The target was a YtkA-like domain-containing protein from the bacterium *Silvibacterium bohemicum*, and the binder was a minibinder of 63 residues. Every structure and every binding outcome discussed here was computed, and none was measured in the laboratory.

Target sequence: MVNASLLLLAEALAMTACHRTRPIDDAGISIQQRITPQPPRVGPASVAIQLSDAAARPVEAVRITVEADMSHPGMSPVFAEARKEKPGDYLATLNLNMGGDWVVLTHVELPGGKKLERQMDLRGVASR

Starting binder: QEELLQFLERRLEQGKAGEEETYKAYEELWERAEKGDPELKEKLFEIFRKYRHFFREFYKKYQ

The two are predicted to dock like this:
Amino acid sequence: MVNASLLLLAEALAMTACHRTRPIDDAGISIQQRITPQPPRVGPASVAIQLSDAAARPVEAVRITVEADMSHPGMSPVFAEARKEKPGDYLATLNLNMGGDWVVLTHVELPGGKKLERQMDLRGVASR
Amino acid sequence: QEELLQFLERRLEQGKAGEEETYKAYEELWERAEKGDPELKEKLFEIFRKYRHFFREFYKKYQ
Repeated sequence: MVNASLLLLAEALAMTACHRTRPIDDAGISIQQRITPQPPRVGPASVAIQLSDAAARPVEAVRITVEADMSHPGMSPVFAEARKEKPGDYLATLNLNMGGDWVVLTHVELPGGKKLERQMDLRGVASR
Repeated sequence: QEELLQFLERRLEQGKAGEEETYKAYEELWERAEKGDPELKEKLFEIFRKYRHFFREFYKKYQ
């Protein structure tokens, strides 16, 4: 007499043998950013960055670089490296050198070589 | 001006952002937007944010 429960378990085990390739990818990591001062103005701006996983645990990065690009033609990007303040919390200082509209890109390198990017607008930077 | 905007969008969709003609189109439209065309300014910002990785090459060229 064949046990039907054993046959069902064998089929489930075969399905669970599929390769797992997803749990560390971008879908599982939250990047939250806050830029101060608000409203923004020419000069130093602080970029606070929080990395967490789907369980809200802090995520460690190998490197975080913040890039700001101005939409004005002929303006070079500015860059800042973020410093770890505590697990999952990072801080960078951008030197915004012109009033106008910017796009801010946060580049995150994770252990194992995975790279993440988050883009946000920073519009209306006031001239001093 | 509508023709120049369509030209710019077409070039960027084709991946030709590194070409001087594409940059000159953006620059000309930018100058017009600054003279008092806020609707055009909004459109140019949306183009910039969408194709930002292409615009970095122009900045190196025109420093």

The target's site combined strands with a loop. The strands offered acidic residues (Glu67, Asp69, Asp101, Glu117, Asp121), one basic residue (Arg123) and nonpolar surface (Met70, Trp102, Val103, Leu105). The loop ran from Ser71 to Pro77. In the starting model, the binder's helix 2 lay against the loop, while its helix 3 crossed the strands and also reached the loop.

The first mutant carried F48R, in helix 3. From what the model says, F48R likely diminished binding, and by a large margin, so the starting design remained the current lead. Phe48 had packed against the target's Asp69, Met70, Ser71 and Val103. With arginine there, the model settled on no placement it could trust. A plausible reason is that a charged side chain replaced a nonpolar ring beside Met70 and Val103.

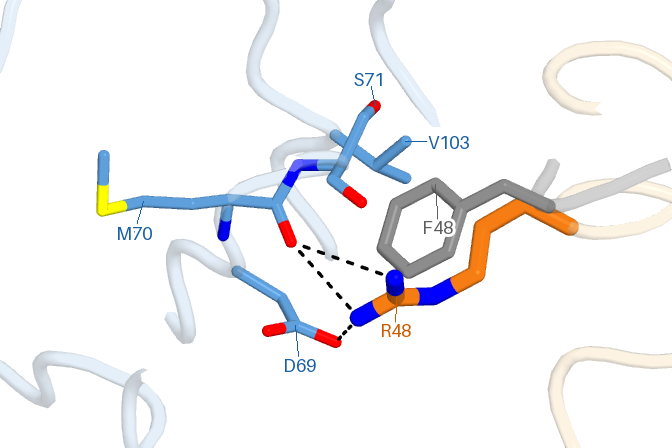
Close-up of F48R, with the old side chain in gray, the new one in orange and the target's Asp69, Met70, Ser71 and Val103 in blue. Only one of the repeated predictions is pictured each time, with dashes for its possible hydrogen bonds; the text counts only contacts that most of the models share.

The next mutant combined Y26L and E27R in helix 2 with E42R and R56K in helix 3. With these four mutations, the binder was predicted to hold the target far less firmly, and the lead did not change. Tyr26 had hydrogen-bonded to the backbone of the target's Ser71 and packed on Pro73, which Glu27 also touched. Glu42 had paired with Arg123, and Arg56 with Glu67. No reliable pose came back. E42R set like charges facing each other, which may have hurt, but the four effects cannot be separated.

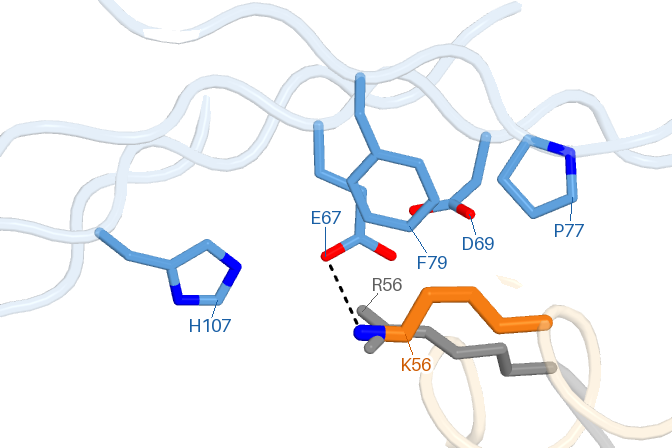
Close-up of R56K, with the target's Glu67, Asp69, Pro77, Phe79 and His107.

Two helix 3 mutations came next, F45R and F48Y. The F45R, F48Y variant was predicted to bind much less strongly, and the lead was kept. Phe45 had packed on the target's Ser71, Asp101, Val103, Asp121 and Arg123, next to the patch covered by Phe48. The model again gave no dependable pose. Arginine at 45 would bring a positive charge toward Arg123, a likely problem, though F48Y may have contributed.

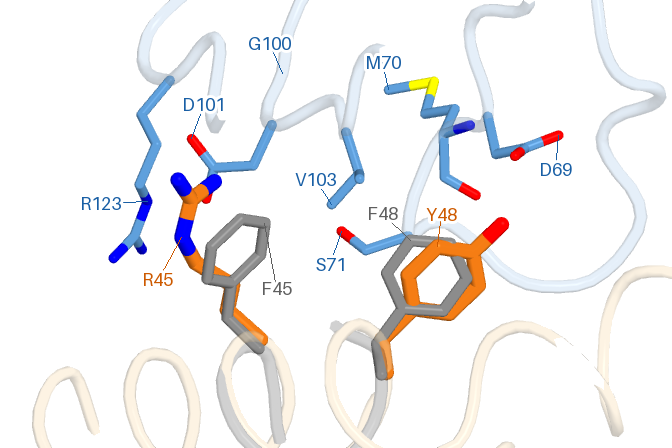
Close-up of F45R and F48Y, with the variant laid onto the earlier design's pose and the target's Asp69, Met70, Ser71, Gly100, Asp101, Val103 and Arg123 drawn.

The following mutant paired G18D, in a binder loop, with W30F, in helix 2. Relative to the current lead, G18D and W30F together made the binder a better predicted binder of the target, and this mutant became the new lead. Residue 18 had no steady contact before or after. Phe30 packed on the same target residues as Trp30 had: Ser71, His72 and Pro73. The smaller aromatic ring evidently still suited the loop, but the contacts do not explain the gain.

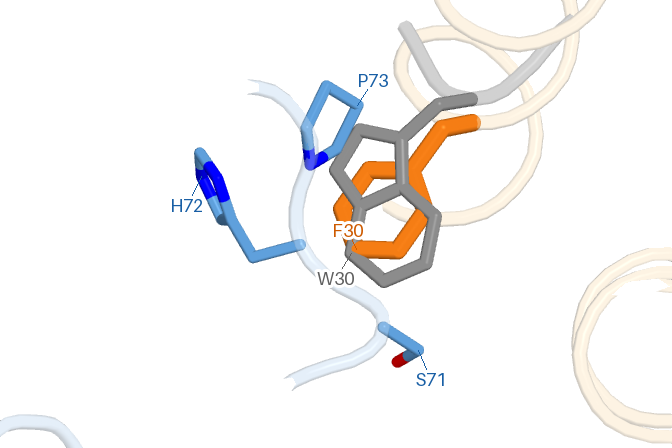
Close-up of W30F, with the target's Ser71, His72 and Pro73.

Next came E20K, a single mutation in helix 2. As a variant of the current lead, E20K was predicted to be a stronger binder of the target, and it was carried forward. Neither Glu20 nor Lys20 made a steady contact, so the contacts offer no direct explanation. One possible inference is a longer-range effect, since a positive charge replaced a negative one in a binder facing an acid-rich site.

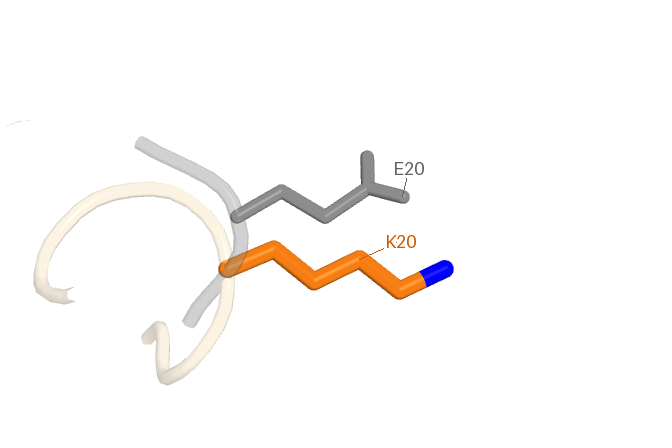
Close-up of E20K, where no target residue is close enough to be drawn.

The next mutant carried Y59F, in helix 3. In simulations of the complex, the Y59F variant was predicted to bind about as favorably as the current lead, which therefore stayed in place. Tyr59 had hydrogen-bonded to the target's Ser76 and packed on Ser76 and Pro77. Phe59 kept the packing but lost the hydrogen bond, and the binder's Arg56 gained packing on Glu67. The ring appears to have mattered more here than the hydroxyl.

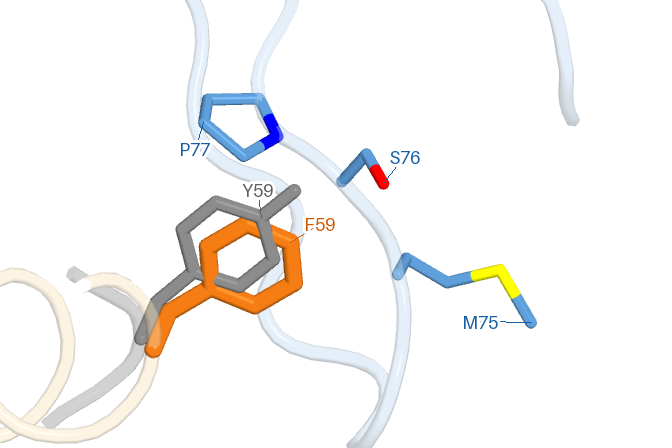
Close-up of Y59F, with the target's Met75, Ser76 and Pro77.

R49K, also in helix 3, was then tested alone. From what the model says, R49K likely diminished binding, and the lead stayed as it was. Arg49 had formed a salt bridge with the target's Asp121 and packed on it, while its backbone hydrogen-bonded to Gln119. Lys49 kept the salt bridge and added packing on Val103, but the Gln119 bond disappeared, as did Tyr59's contacts with Ser76 and Pro77. Keeping the positive charge was apparently not enough.

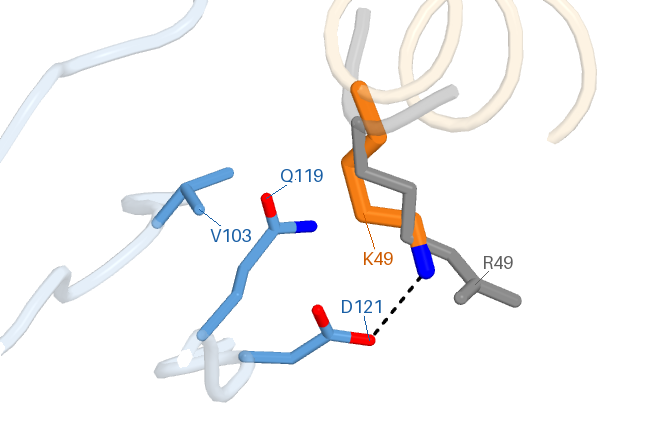
Close-up of R49K, with the target's Val103, Gln119 and Asp121.

The next mutant joined F30Y in helix 2 with E42W, F48K and H53K in helix 3. With this set, the binder was predicted to hold the target far less firmly, and the lead was retained. Tyr30 kept the loop contacts of Phe30, and residue 53 had no steady contact either way. Trp42 gave up the salt bridge with Arg123 and packed on Gln119 and Asp121 instead. Lys48 gained a salt bridge with Asp69 and hydrogen bonds to the backbone of Met70, His72 and Met75. The whole pose shifted, however, and Phe45 left Ser71, Asp101 and Asp121. The new polar contacts probably did not repay the lost nonpolar packing, though no single mutation can be blamed.

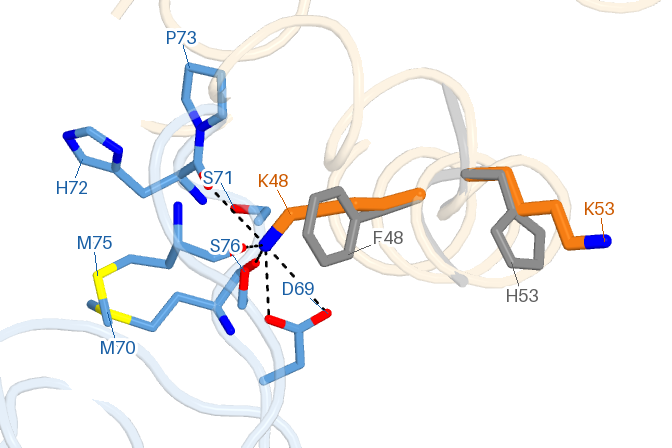
Close-up of F48K and H53K, with the old binder laid onto the new pose and the target's Asp69, Met70, Ser71, His72, Pro73, Met75 and Ser76 drawn.

F45L and R56N, both in helix 3, were then combined. The F45L, R56N variant was predicted to bind much less strongly, and the lead held its place. In that lead, Phe45 packed on the target's Ser71, Asp101, Trp102, Val103, Asp121 and Arg123, while Arg56 formed salt bridges with Glu67 and Glu117. The mutant had no trustworthy pose. Leucine is smaller and lacks the ring, and asparagine lacks the charge, so either change could have contributed.

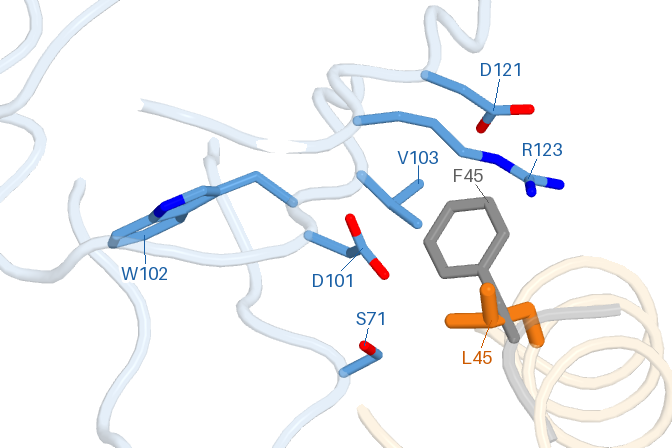
Close-up of F45L, with the target's Ser71, Asp101, Trp102, Val103, Asp121 and Arg123.

F45K tested the same position by itself. Relative to the current lead, F45K made the binder a much poorer predicted binder of the target, and it was not adopted. The broad packing of Phe45 gave way to a model without a credible pose. Here the loss belonged to a single mutation, and the likely reason is that lysine put a charge where a nonpolar ring had been.

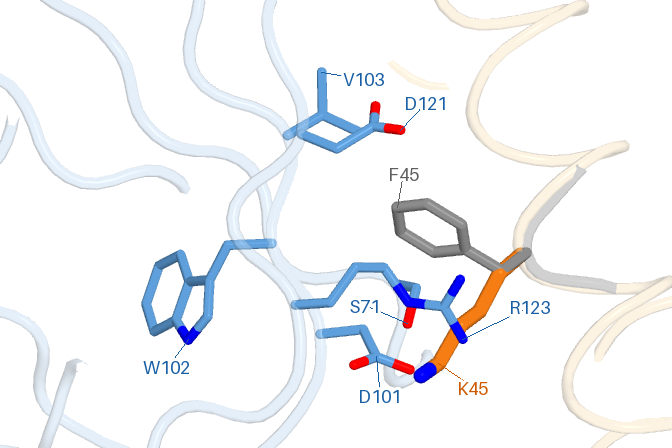
Close-up of F45K, with the variant laid onto the earlier design's pose and the target's Ser71, Asp101, Trp102, Val103, Asp121 and Arg123 drawn.

The next mutant combined Y23F in helix 2 with E42R, F48I and R49K in helix 3. As a variant of the current lead, it was predicted to be a far weaker binder of the target, and the lead was unchanged. Tyr23 had packed on Pro73 and hydrogen-bonded to the backbone of Gly74, a bond phenylalanine cannot make. E42R again placed like charge opposite Arg123. No pose was reliable, and the shares of the four mutations remain unknown.

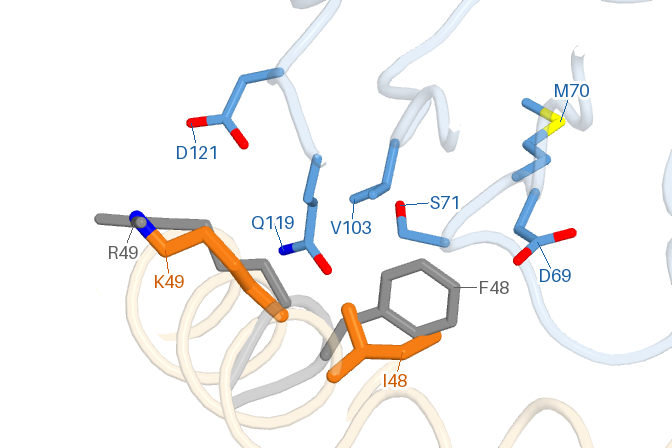
Close-up of F48I and R49K, with the variant laid onto the earlier design's pose and the target's Asp69, Met70, Ser71, Val103, Gln119 and Asp121 drawn.

E27D, in helix 2, was then joined to Y59F, in helix 3. In simulations of the complex, this variant was predicted to bind less favorably than the current lead, which was kept. Asp27 still touched Pro73, and Phe59 still packed on Ser76 and Pro77 without the hydrogen bond. Phe30 and Phe45, however, both lost contact with Ser71. Because Y59F alone had come out about even, suspicion falls on the shorter acid at 27, or on the combination.

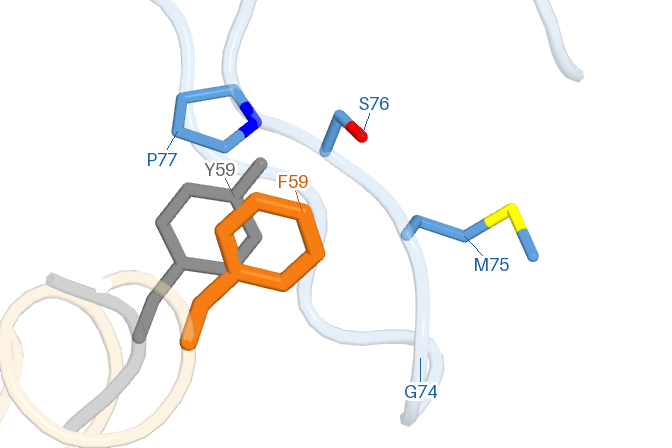
Close-up of Y59F, with the target's Gly74, Met75, Ser76 and Pro77.

The next mutant brought together A17G, in a loop, and E46Q, R52I and Y59F, in helix 3. From what the model says, this set likely enhanced binding by a large margin, and it became the new lead. Residue 17 had no steady contact, and Gln46 came only marginally near Arg123. Arg52 had packed on Leu105, whereas Ile52 packed on Asp69 and Val103. His53 gained a hydrogen bond to Glu117, and Arg56 gained packing on Glu67 and Leu105. Nonpolar isoleucine plausibly suits Val103, but the gain belongs to the set; Y59F alone had made little difference.

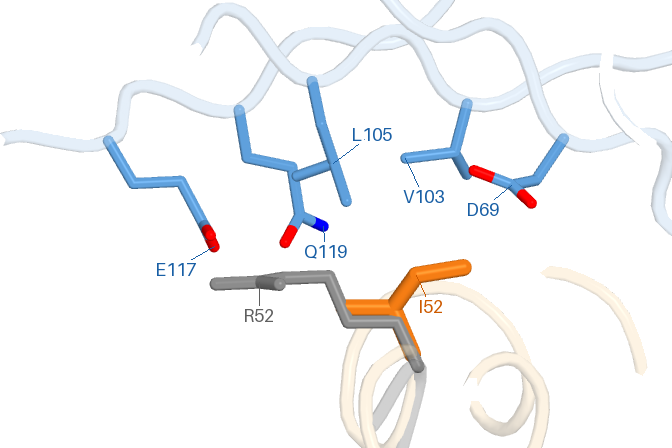
Close-up of R52I, with the target's Asp69, Val103, Leu105, Glu117 and Gln119.

E27V in helix 2 was next combined with F45H, R49K and I52Q in helix 3. With these mutations, the binder was predicted to hold the target far less firmly, so the lead stood. His45 hydrogen-bonded to Ser71 and Asp121 but lost the packing on Trp102 and Val103. Lys49 kept its main contacts this time. Gln52 hydrogen-bonded to Asp69 and packed on Leu105, leaving Val103. Tyr23 lost Pro73, and His53 lost its bond to Glu117. Polar contacts seem to have been a poor exchange for nonpolar packing, although the mutations were not separated.

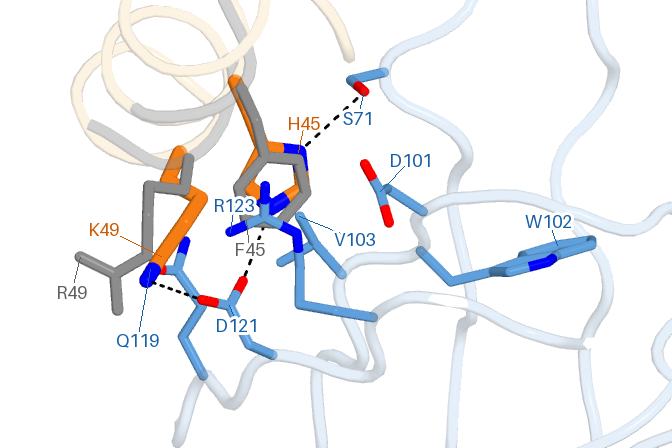
Close-up of F45H and R49K, with the target's Ser71, Asp101, Trp102, Val103, Gln119, Asp121 and Arg123.

Another mutant carried R11Q in helix 1 and F45R, K50E and R56Y in helix 3. This variant was predicted to bind much less strongly, and it was set aside. Arg45 formed a salt bridge with Asp101 but sat near the like-charged Arg123 and lost most of Phe45's packing. Tyr56 still packed on Glu67 and Leu105 without the salt bridge to Glu67. Residues 11 and 50 had no steady contacts. Lost packing at 45 and lost charge at 56 are both plausible causes.

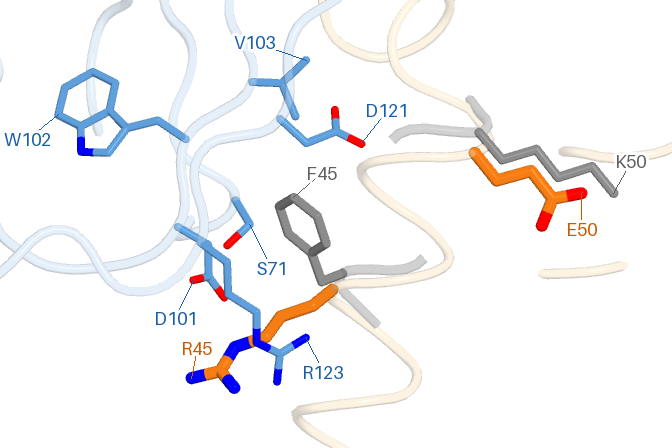
Close-up of F45R and K50E, with the target's Ser71, Asp101, Trp102, Val103, Asp121 and Arg123.

F45M then changed position 45 alone. Relative to the current lead, F45M made the binder a much poorer predicted binder of the target, and the lead was kept. Met45 packed only on Asp101 and Arg123, losing Ser71, Trp102, Val103 and Asp121. Methionine is nonpolar but has no ring, so nonpolar character alone apparently did not suffice.

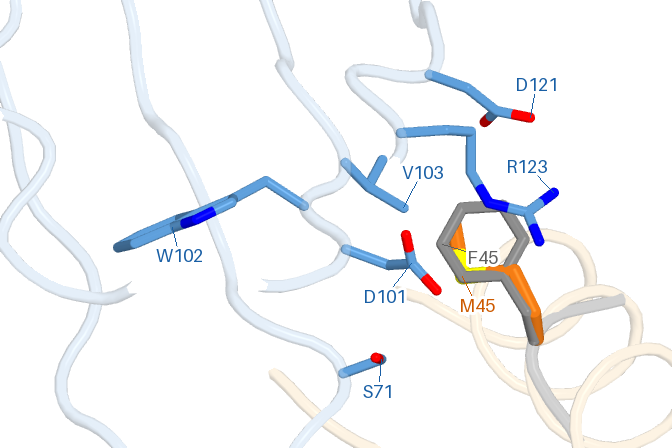
Close-up of F45M, with the target's Ser71, Asp101, Trp102, Val103, Asp121 and Arg123.

The best design overall was therefore the mutant that added A17G, E46Q, R52I and Y59F to the earlier G18D, W30F and E20K. It was predicted to bind far more strongly than the starting design.

Final binder: QEELLQFLERRLEQGKGDEKETYKAYEELFERAEKGDPELKEKLFQIFRKYIHFFREFFKKYQ

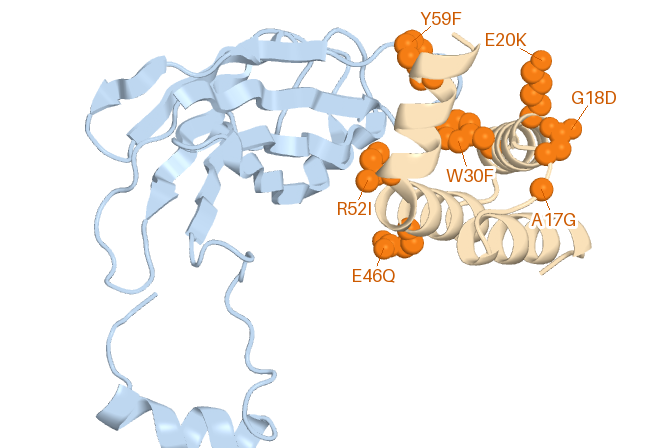
The whole final complex, with the target in pale blue, the binder in pale orange and the side chains that differ from the start shown as orange spheres.

What the predictions favor is a nonpolar, aromatic center with charged partners around it. Position 45 gave the clearest lesson: every replacement for phenylalanine accompanied a large predicted loss, and lysine and methionine did so alone. Position 48 also favored phenylalanine; arginine brought a large predicted loss there alone, while tyrosine, lysine and isoleucine did so only in company. At 49, arginine was preferred to lysine, which was predicted to be worse even by itself.

Other lessons are less certain. Glutamate at 42 suits Arg123, and arginine at 56 suits Glu67, but their replacements were never isolated. On the loop, Tyr23 and Tyr26 offer both ring packing and hydrogen bonds, though neither was tested alone. Phenylalanine appears acceptable at 30 and 59, and isoleucine at 52 belonged to the most improved set. Lysine at 20 was predicted to help without a visible contact. The main things to avoid are charge in place of the rings at 45 and 48, and positive charge facing Arg123. A new salt bridge or hydrogen bond should not be assumed to repay lost packing.